Engineer: The target is PTS fructose transporter subunit IIC.

Target sequence: MDHLIEQQSDISEEFLMTLLCEVGQAKSTFMQAMLEARNHNFTESIELLKQGDEALANVHKSQTSLIGFDEGEGKVRMTLILTHIQDHIMTTMLCREIAEEIIELRKDLQGVAA

Starting binder: SREAIRRRSQQLGFAIRDMAGDLLFIRSLYEADREGGRDSRRTRKDLEIFSKKLLEVIDAQPDKNEYNRRVEAFVKEVLEILARDQ

Predicted structure:
Amino acid sequence: MDHLIEQQSDISEEFLMTLLCEVGQAKSTFMQAMLEARNHNFTESIELLKQGDEALANVHKSQTSLIGFDEGEGKVRMTLILTHIQDHIMTTMLCREIAEEIIELRKDLQGVAA
Amino acid sequence: SREAIRRRSQQLGFAIRDMAGDLLFIRSLYEADREGGRDSRRTRKDLEIFSKKLLEVIDAQPDKNEYNRRVEAFVKEVLEILARDQ
């Protein structure tokens, strides 16, 4: 999703719901990466991290547009739906960092068995 | 391949669980606007758009489990209610 946000009306329902969906897709990708590492599929696990990172890049573009419009002056009206979306962005970013650590842990555990 | 189908099905399953929670939250916002007598046009659009996006993810499942079927039924019910509430 490639949006330039220049006015409040650009923060549409379609923009917000698309953003929420993309965040969820990124999170699900990181969850799958950890599951693949649990199953010793490390090549796929790493590929899923890359896919999730690509999805997050789109989310960051949208987030950066919001920040640019807000200008640090509160121009963005904070609603409960927007707060909910920001919560999901933050938890997905954490999920990515945890996924990287879990993958390394699974590699270490298999290395003992190898 | 079988592994690629398995991985996609699992990945979609994570997405469906996450989106189902989002749908419940959005529905609560819509219902609160309606019960409060407030303008519900925005939350109605949020709910409709997200319901359709979730339905698309569910429809991408090669083999639906019971949970996904229940979410699908719920999404369709939401869309029917929105059609009546116009």

Every structure here is computed, and every effect on binding is inferred from those models rather than measured.

The first design puts D18→N in the binder's first helix. What happens?

Analyst: Predicted affinity is about the same. D18 forms a salt bridge with target K27, while the neutral asparagine only grazes that lysine. The charge pair seems dispensable, and the starting binder remains the current lead.

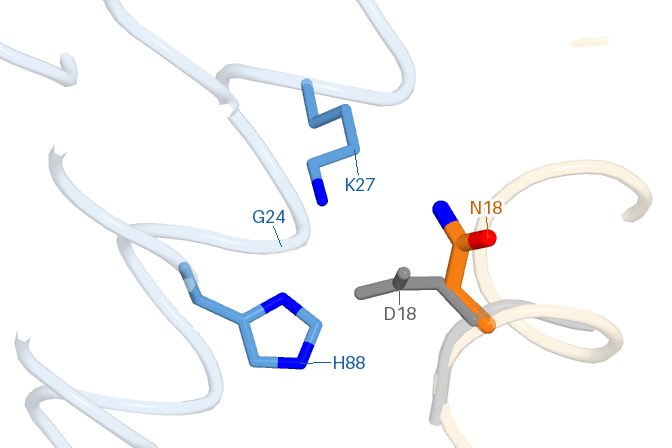
Binder D18→N near target G24, K27 and H88, with the old side chain gray, the new one orange and target residues blue. Here and below, any dashes link polar atoms that lie close in one sampled model; the text goes by what most predictions agree on, which may be fewer bonds.

Engineer: What about F14→V, a turn earlier in that helix?

Analyst: It brings a large predicted loss. F14 lies against target S28, M31, Q32 and L35, and with valine the binder cannot be placed reliably. Losing the ring's coverage may contribute, but the contacts don't establish the cause.

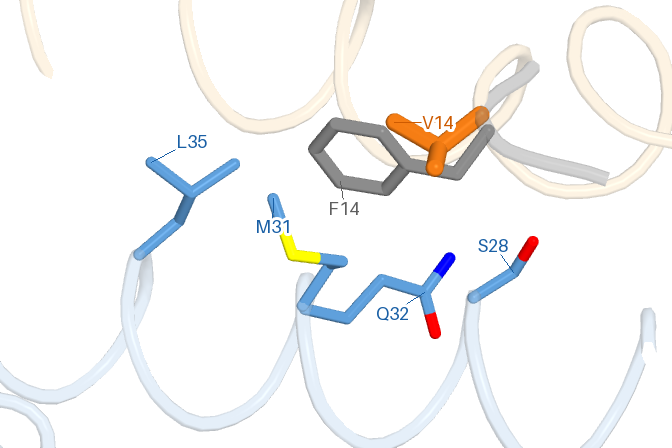
Binder F14→V with target S28, M31, Q32 and L35.

Engineer: How does R6→F fare, near the binder's N-terminus?

Analyst: It comes out level with the current lead and is not kept. The arginine's salt bridge to target E36 disappears, and phenylalanine finds no consistent partner, so this position appears to contribute little.

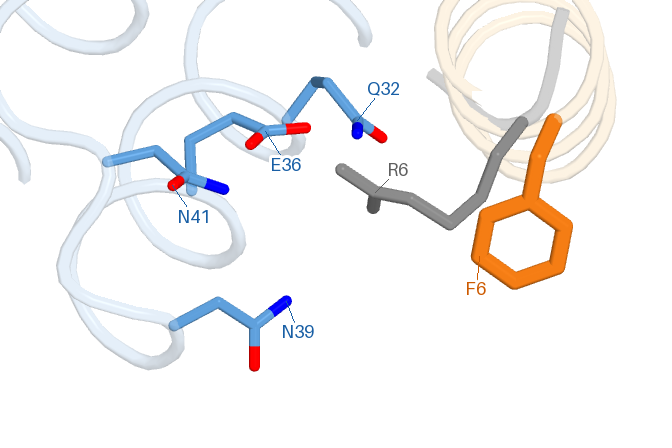
Binder R6→F beside target Q32, E36, N39 and N41.

Engineer: And L29→W, toward the far end of the first helix?

Analyst: Predicted affinity falls sharply. Leucine rests on the hydrophobic pair L80 and I81 of the target, whereas the tryptophan design has no dependable bound arrangement. The indole is probably too bulky for a spot that suits an aliphatic side chain.

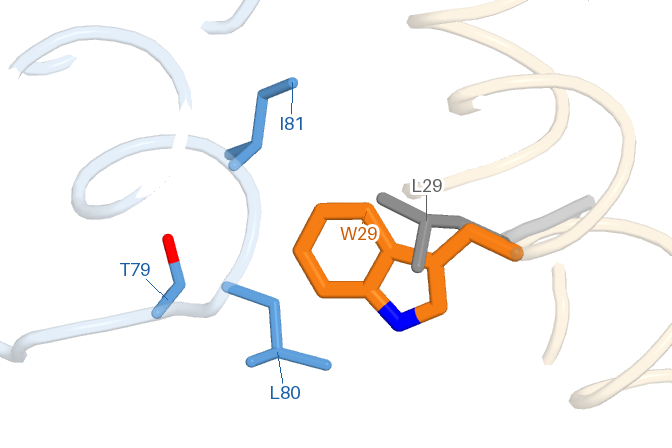
Binder L29→W with target T79, L80 and I81.

Engineer: What does K53→Q do in the binder's second helix?

Analyst: It underperforms in silico. K53 makes a salt bridge with target E14, lies along M17 and hydrogen-bonds to T18. With glutamine, the complex becomes uncertain. An amide can still donate hydrogen bonds, which suggests that lysine's charge or reach is what matters.

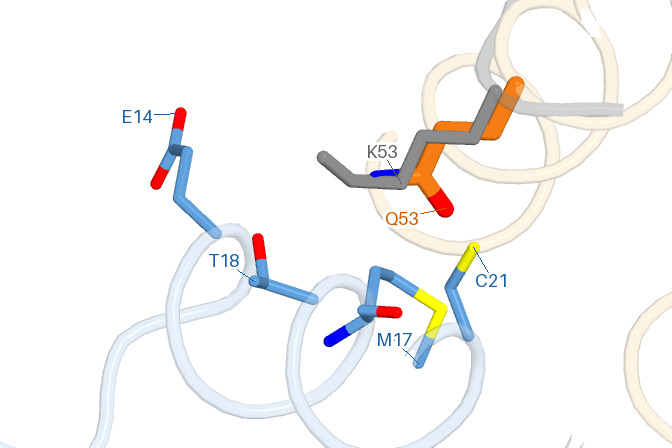
Binder K53→Q among target E14, M17, T18 and C21.

Engineer: Earlier in the second helix, what comes of R42→K?

Analyst: There is no real predicted change, so arginine stays. R42 leans on target E13. Lysine instead sits near the like-charged target R77, and binder D46 ends up close to target E13, another like-charge pairing. Both look unfavorable, yet neither carries an evident cost.

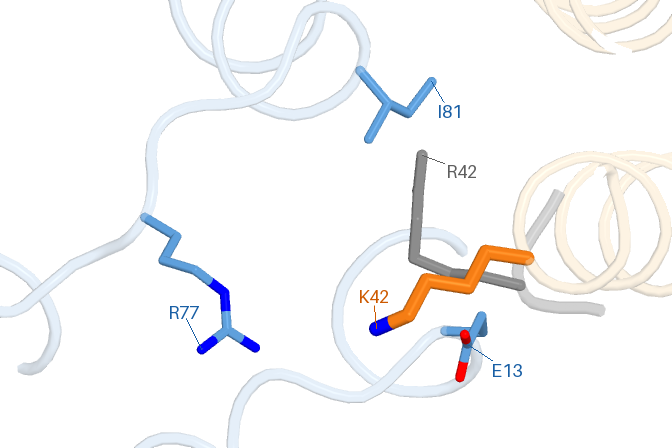
Binder R42→K near target E13, R77 and I81.

Engineer: How about R7→N, early in the first helix?

Analyst: That is a predicted loss. R7 lies against target E36 and E44 and forms a salt bridge with E44. The asparagine design yields no trustworthy placement, plausibly because a short, neutral side chain can neither reach nor complement this acidic patch.

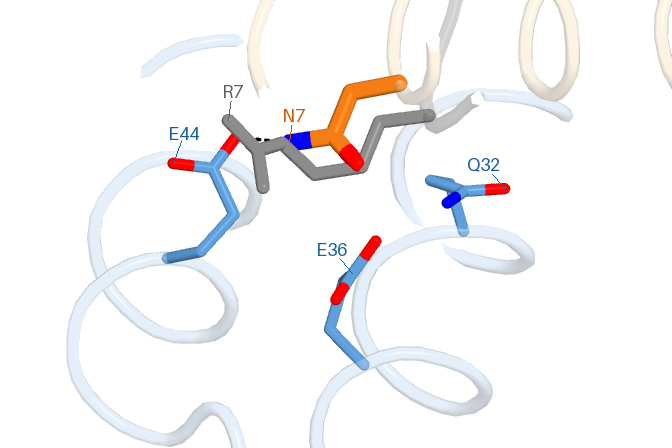
Binder R7→N with target Q32, E36 and E44.

Engineer: Back at binder position 14, what does F14→T give?

Analyst: It roughly ties the current lead in silico. Of the ring's partners on the target, threonine keeps only S28, and binder Q10 also slips off target L35. The ring therefore seems optional. Threonine is nearly the size of valine, so lost bulk alone cannot account for the valine result, and the contacts leave the difference unexplained.

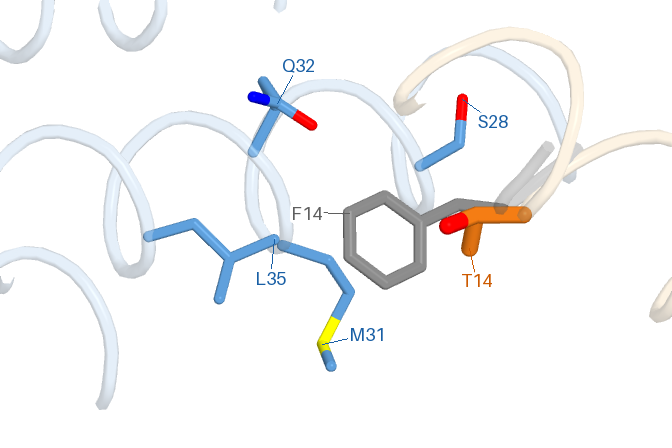
Binder F14→T beside target S28, M31, Q32 and L35.

Engineer: And F14→L?

Analyst: Predicted affinity holds steady. Leucine covers target S28, M31 and Q32, though both it and binder Q10 lack the contact with target L35. It seems an adequate hydrophobic substitute, but the current lead keeps F14.

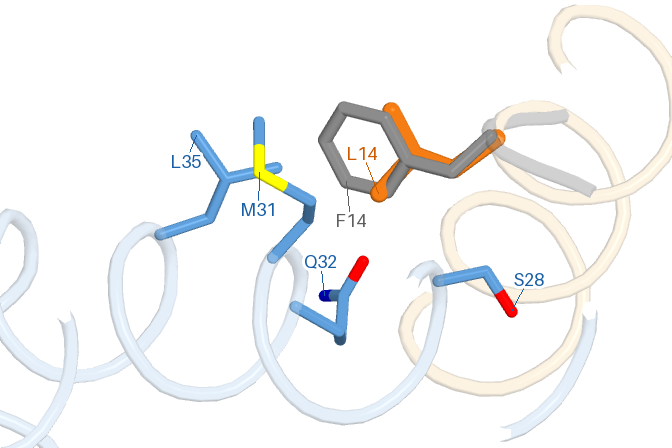
Binder F14→L near target S28, M31, Q32 and L35.

Engineer: What is the result of R42→I in the second helix?

Analyst: This design underperforms badly in silico. Arginine rests against target E13, and with isoleucine no clear binding geometry emerges. Since lysine is tolerated, the position may need a long, flexible, positive side chain near that glutamate.

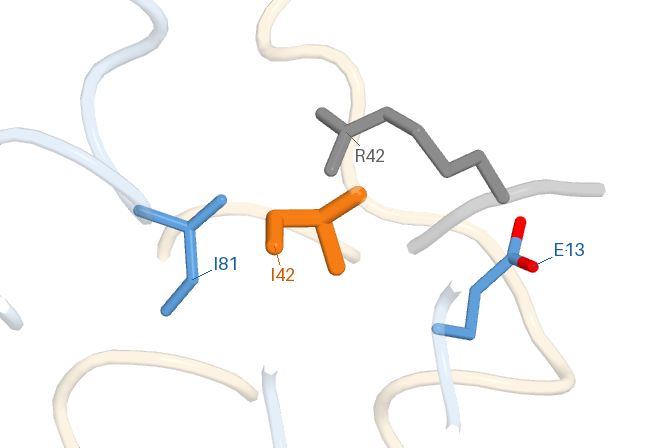
Binder R42→I laid onto the earlier design's pose, with target E13 and I81.

Engineer: How does Q10→R do in the first helix?

Analyst: Predicted affinity falls. Glutamine hydrogen-bonds to target Q32 and sits against L35, while arginine leaves the binder's position in doubt. A longer, charged group may fit poorly where a neutral amide meets another amide beside a hydrophobic residue.

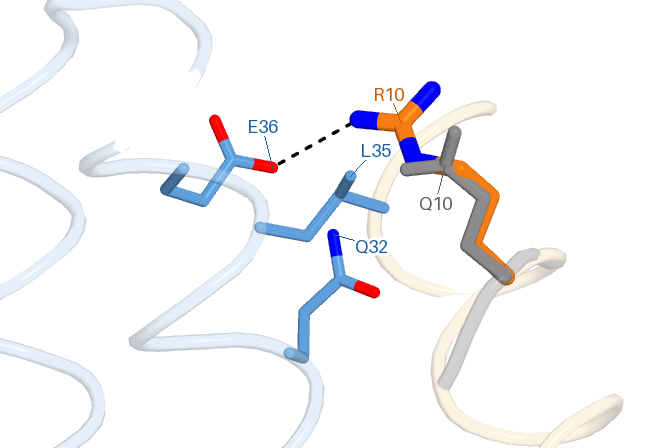
Binder Q10→R with target Q32, L35 and E36.

Engineer: What about A15→L, midway along the first helix?

Analyst: It gives a large predicted gain and becomes the current lead. Alanine only brushes target S28, but leucine reaches across to G24 and Q25. Glycine has no side chain, so it leaves a shallow hollow on the target helix. Leucine probably fills that hollow and buries surface that a methyl group cannot reach.

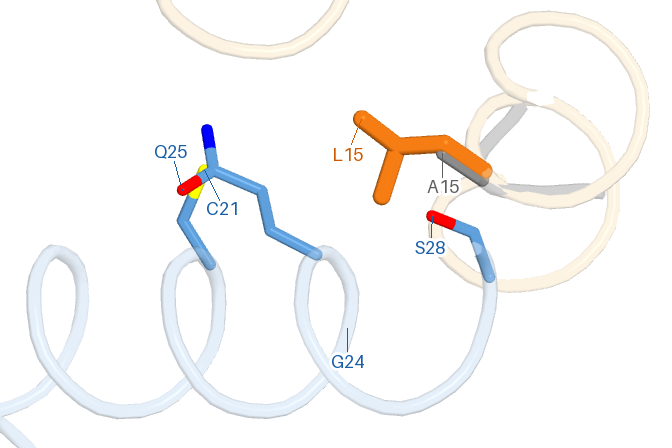
Binder A15→L among target C21, G24, Q25 and S28.

Engineer: With L15 carried forward, what does D18→S do a turn away?

Analyst: The prediction hardly moves, and D18 stays. Serine gives up the salt bridge to target K27 and merely skims G24 and K27. As with asparagine, the bridge seems to add little, perhaps because pairing the charges barely repays the cost of stripping water from them.

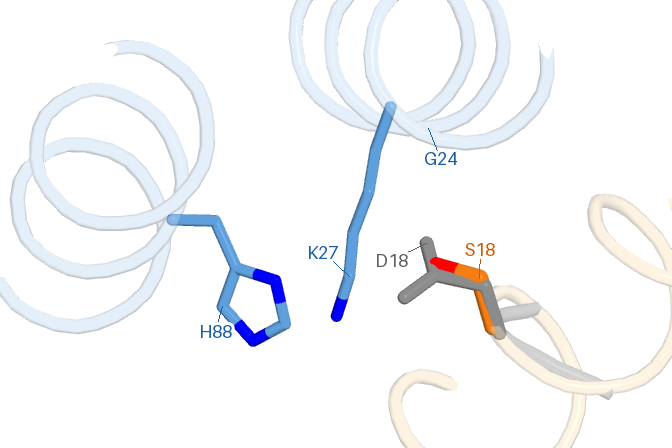
Binder D18→S near target G24, K27 and H88.

Engineer: And K53→G in the second helix?

Analyst: The predicted loss is large. In the current lead, lysine pairs with target E14, lies across M17 and T18, and hydrogen-bonds to T18. The glycine design has no reliable docking arrangement. Glycine removes the whole side chain and may also loosen the helix, and the result agrees with glutamine in pointing to a need for lysine's charge or length.

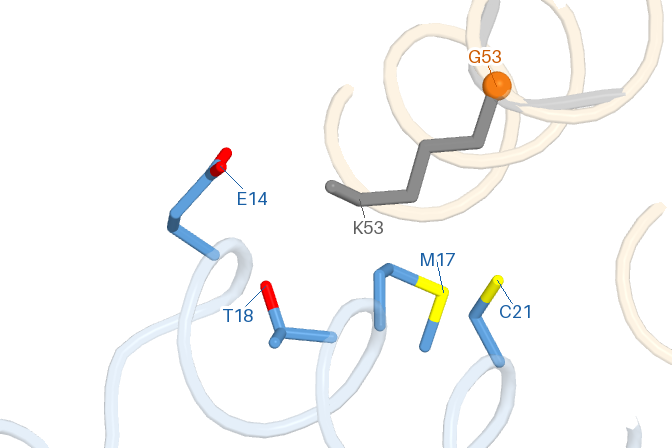
Binder K53→G with target E14, M17, T18 and C21.

Engineer: Two turns earlier in that helix, how does D46→F fare?

Analyst: It outperforms the current lead in silico and replaces it, so F46 joins L15. Aspartate touches only target M17, whereas phenylalanine spreads over E13, L16, M17 and I81. This mostly hydrophobic patch likely suits a ring better than a carboxylate, especially with the acidic E13 alongside. Binder I26 loses its contact with target I81, apparently an affordable trade.

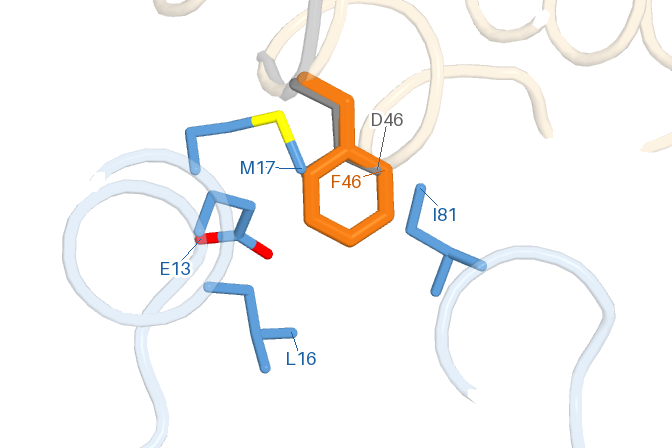
Binder D46→F beside target E13, L16, M17 and I81.

Engineer: What happens with F46→W at the same position?

Analyst: Predicted affinity falls steeply, so F46 stays. Tryptophan keeps the phenylalanine's partners, adds a hydrogen bond to target E13 and extends to R77 and M78, while binder D33 also meets target R77. These contacts don't explain the loss. The larger ring might strain the fit, and touching more of the target evidently need not improve a design.

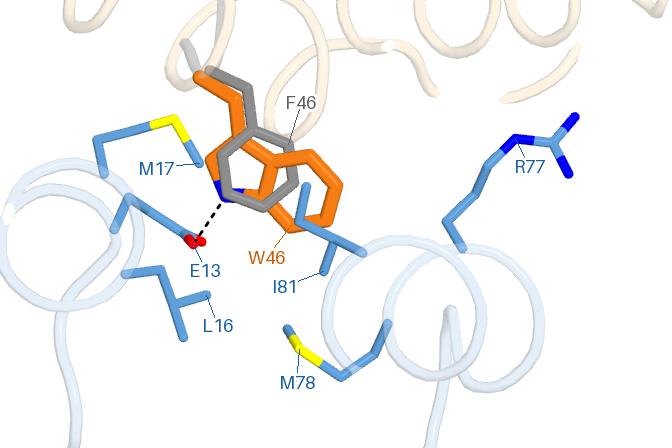
Binder F46→W among target E13, L16, M17, R77, M78 and I81.

Engineer: And F14→W in the first helix?

Analyst: It performs on a par with the current lead in silico and is not adopted. Tryptophan covers target S28, M31 and Q32 and hydrogen-bonds to Q32, but it gives up L35, and binder Q11 comes away from target S28. These changes may offset each other.

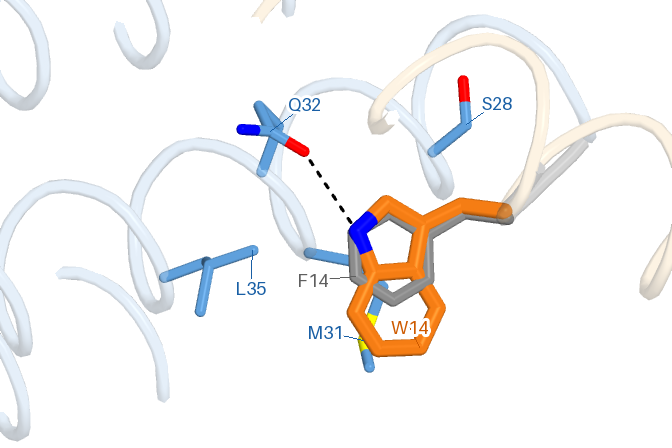
Binder F14→W with target S28, M31, Q32 and L35.

Engineer: What does R42→I do now that the binder carries L15 and F46?

Analyst: It again produces a large predicted loss. Here arginine both rests on target E13 and forms a salt bridge with it. Isoleucine makes only glancing contact with target E13, G74 and R77, and binder L29 loses target I81. Seeing this in both backgrounds strengthens the case for a long, positive side chain.

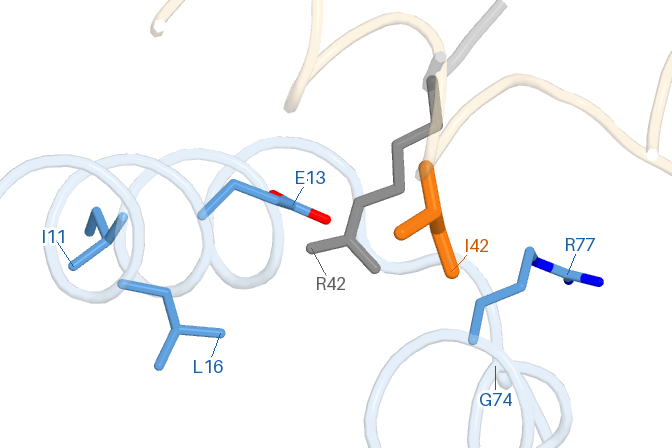
Binder R42→I near target I11, E13, L16, G74 and R77.

Engineer: How about Q10→L in the first helix?

Analyst: It underperforms the current lead in silico. Glutamine's hydrogen bond to target Q32 and its packing against L35 give way to faint contact with both, and binder Q11 loses its packing against target S28. Taken with the arginine result, this suggests that the site prefers glutamine's combination of size and neutral polarity.

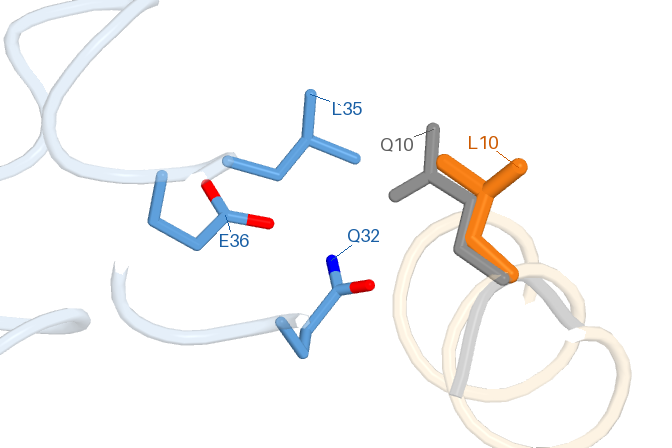
Binder Q10→L beside target Q32, L35 and E36.

Engineer: Which design is best overall?

Analyst: The one carrying A15→L and D46→F. It shows a large predicted gain over the starting binder, and its interface is modelled with confidence.

Final binder: SREAIRRRSQQLGFLIRDMAGDLLFIRSLYEADREGGRDSRRTRKFLEIFSKKLLEVIDAQPDKNEYNRRVEAFVKEVLEILARDQ

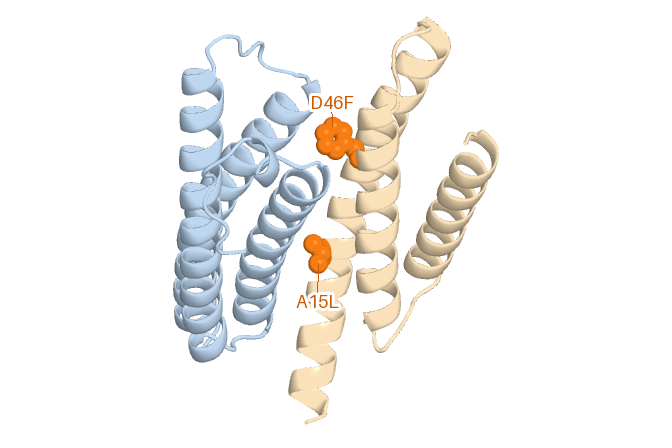
The whole final complex, with the target pale blue, the binder pale orange and the side chains from A15→L and D46→F as orange spheres.

Engineer: What does this target want from a binder?

Analyst: The predictions favor hydrophobic side chains sized to their sites: leucine at binder position 15 over target G24 and Q25, phenylalanine at 46 against target L16, M17 and I81, and leucine at 29 on target L80 and I81. They also favor long, positive side chains facing the target's glutamates, with binder R7 at E36 and E44, binder R42 at E13, and binder K53 at E14. Binder Q10 supplies the preferred neutral hydrogen bond to target Q32.

There is more freedom at binder positions 6 and 18, whose salt bridges can each go at little predicted cost. Position 14 accepts phenylalanine, leucine, threonine or tryptophan, though not valine. The predictions argue against tryptophan at 29 or 46, against arginine or leucine at 10, and against trading the positive residues at 7, 42 and 53 for shorter, neutral ones.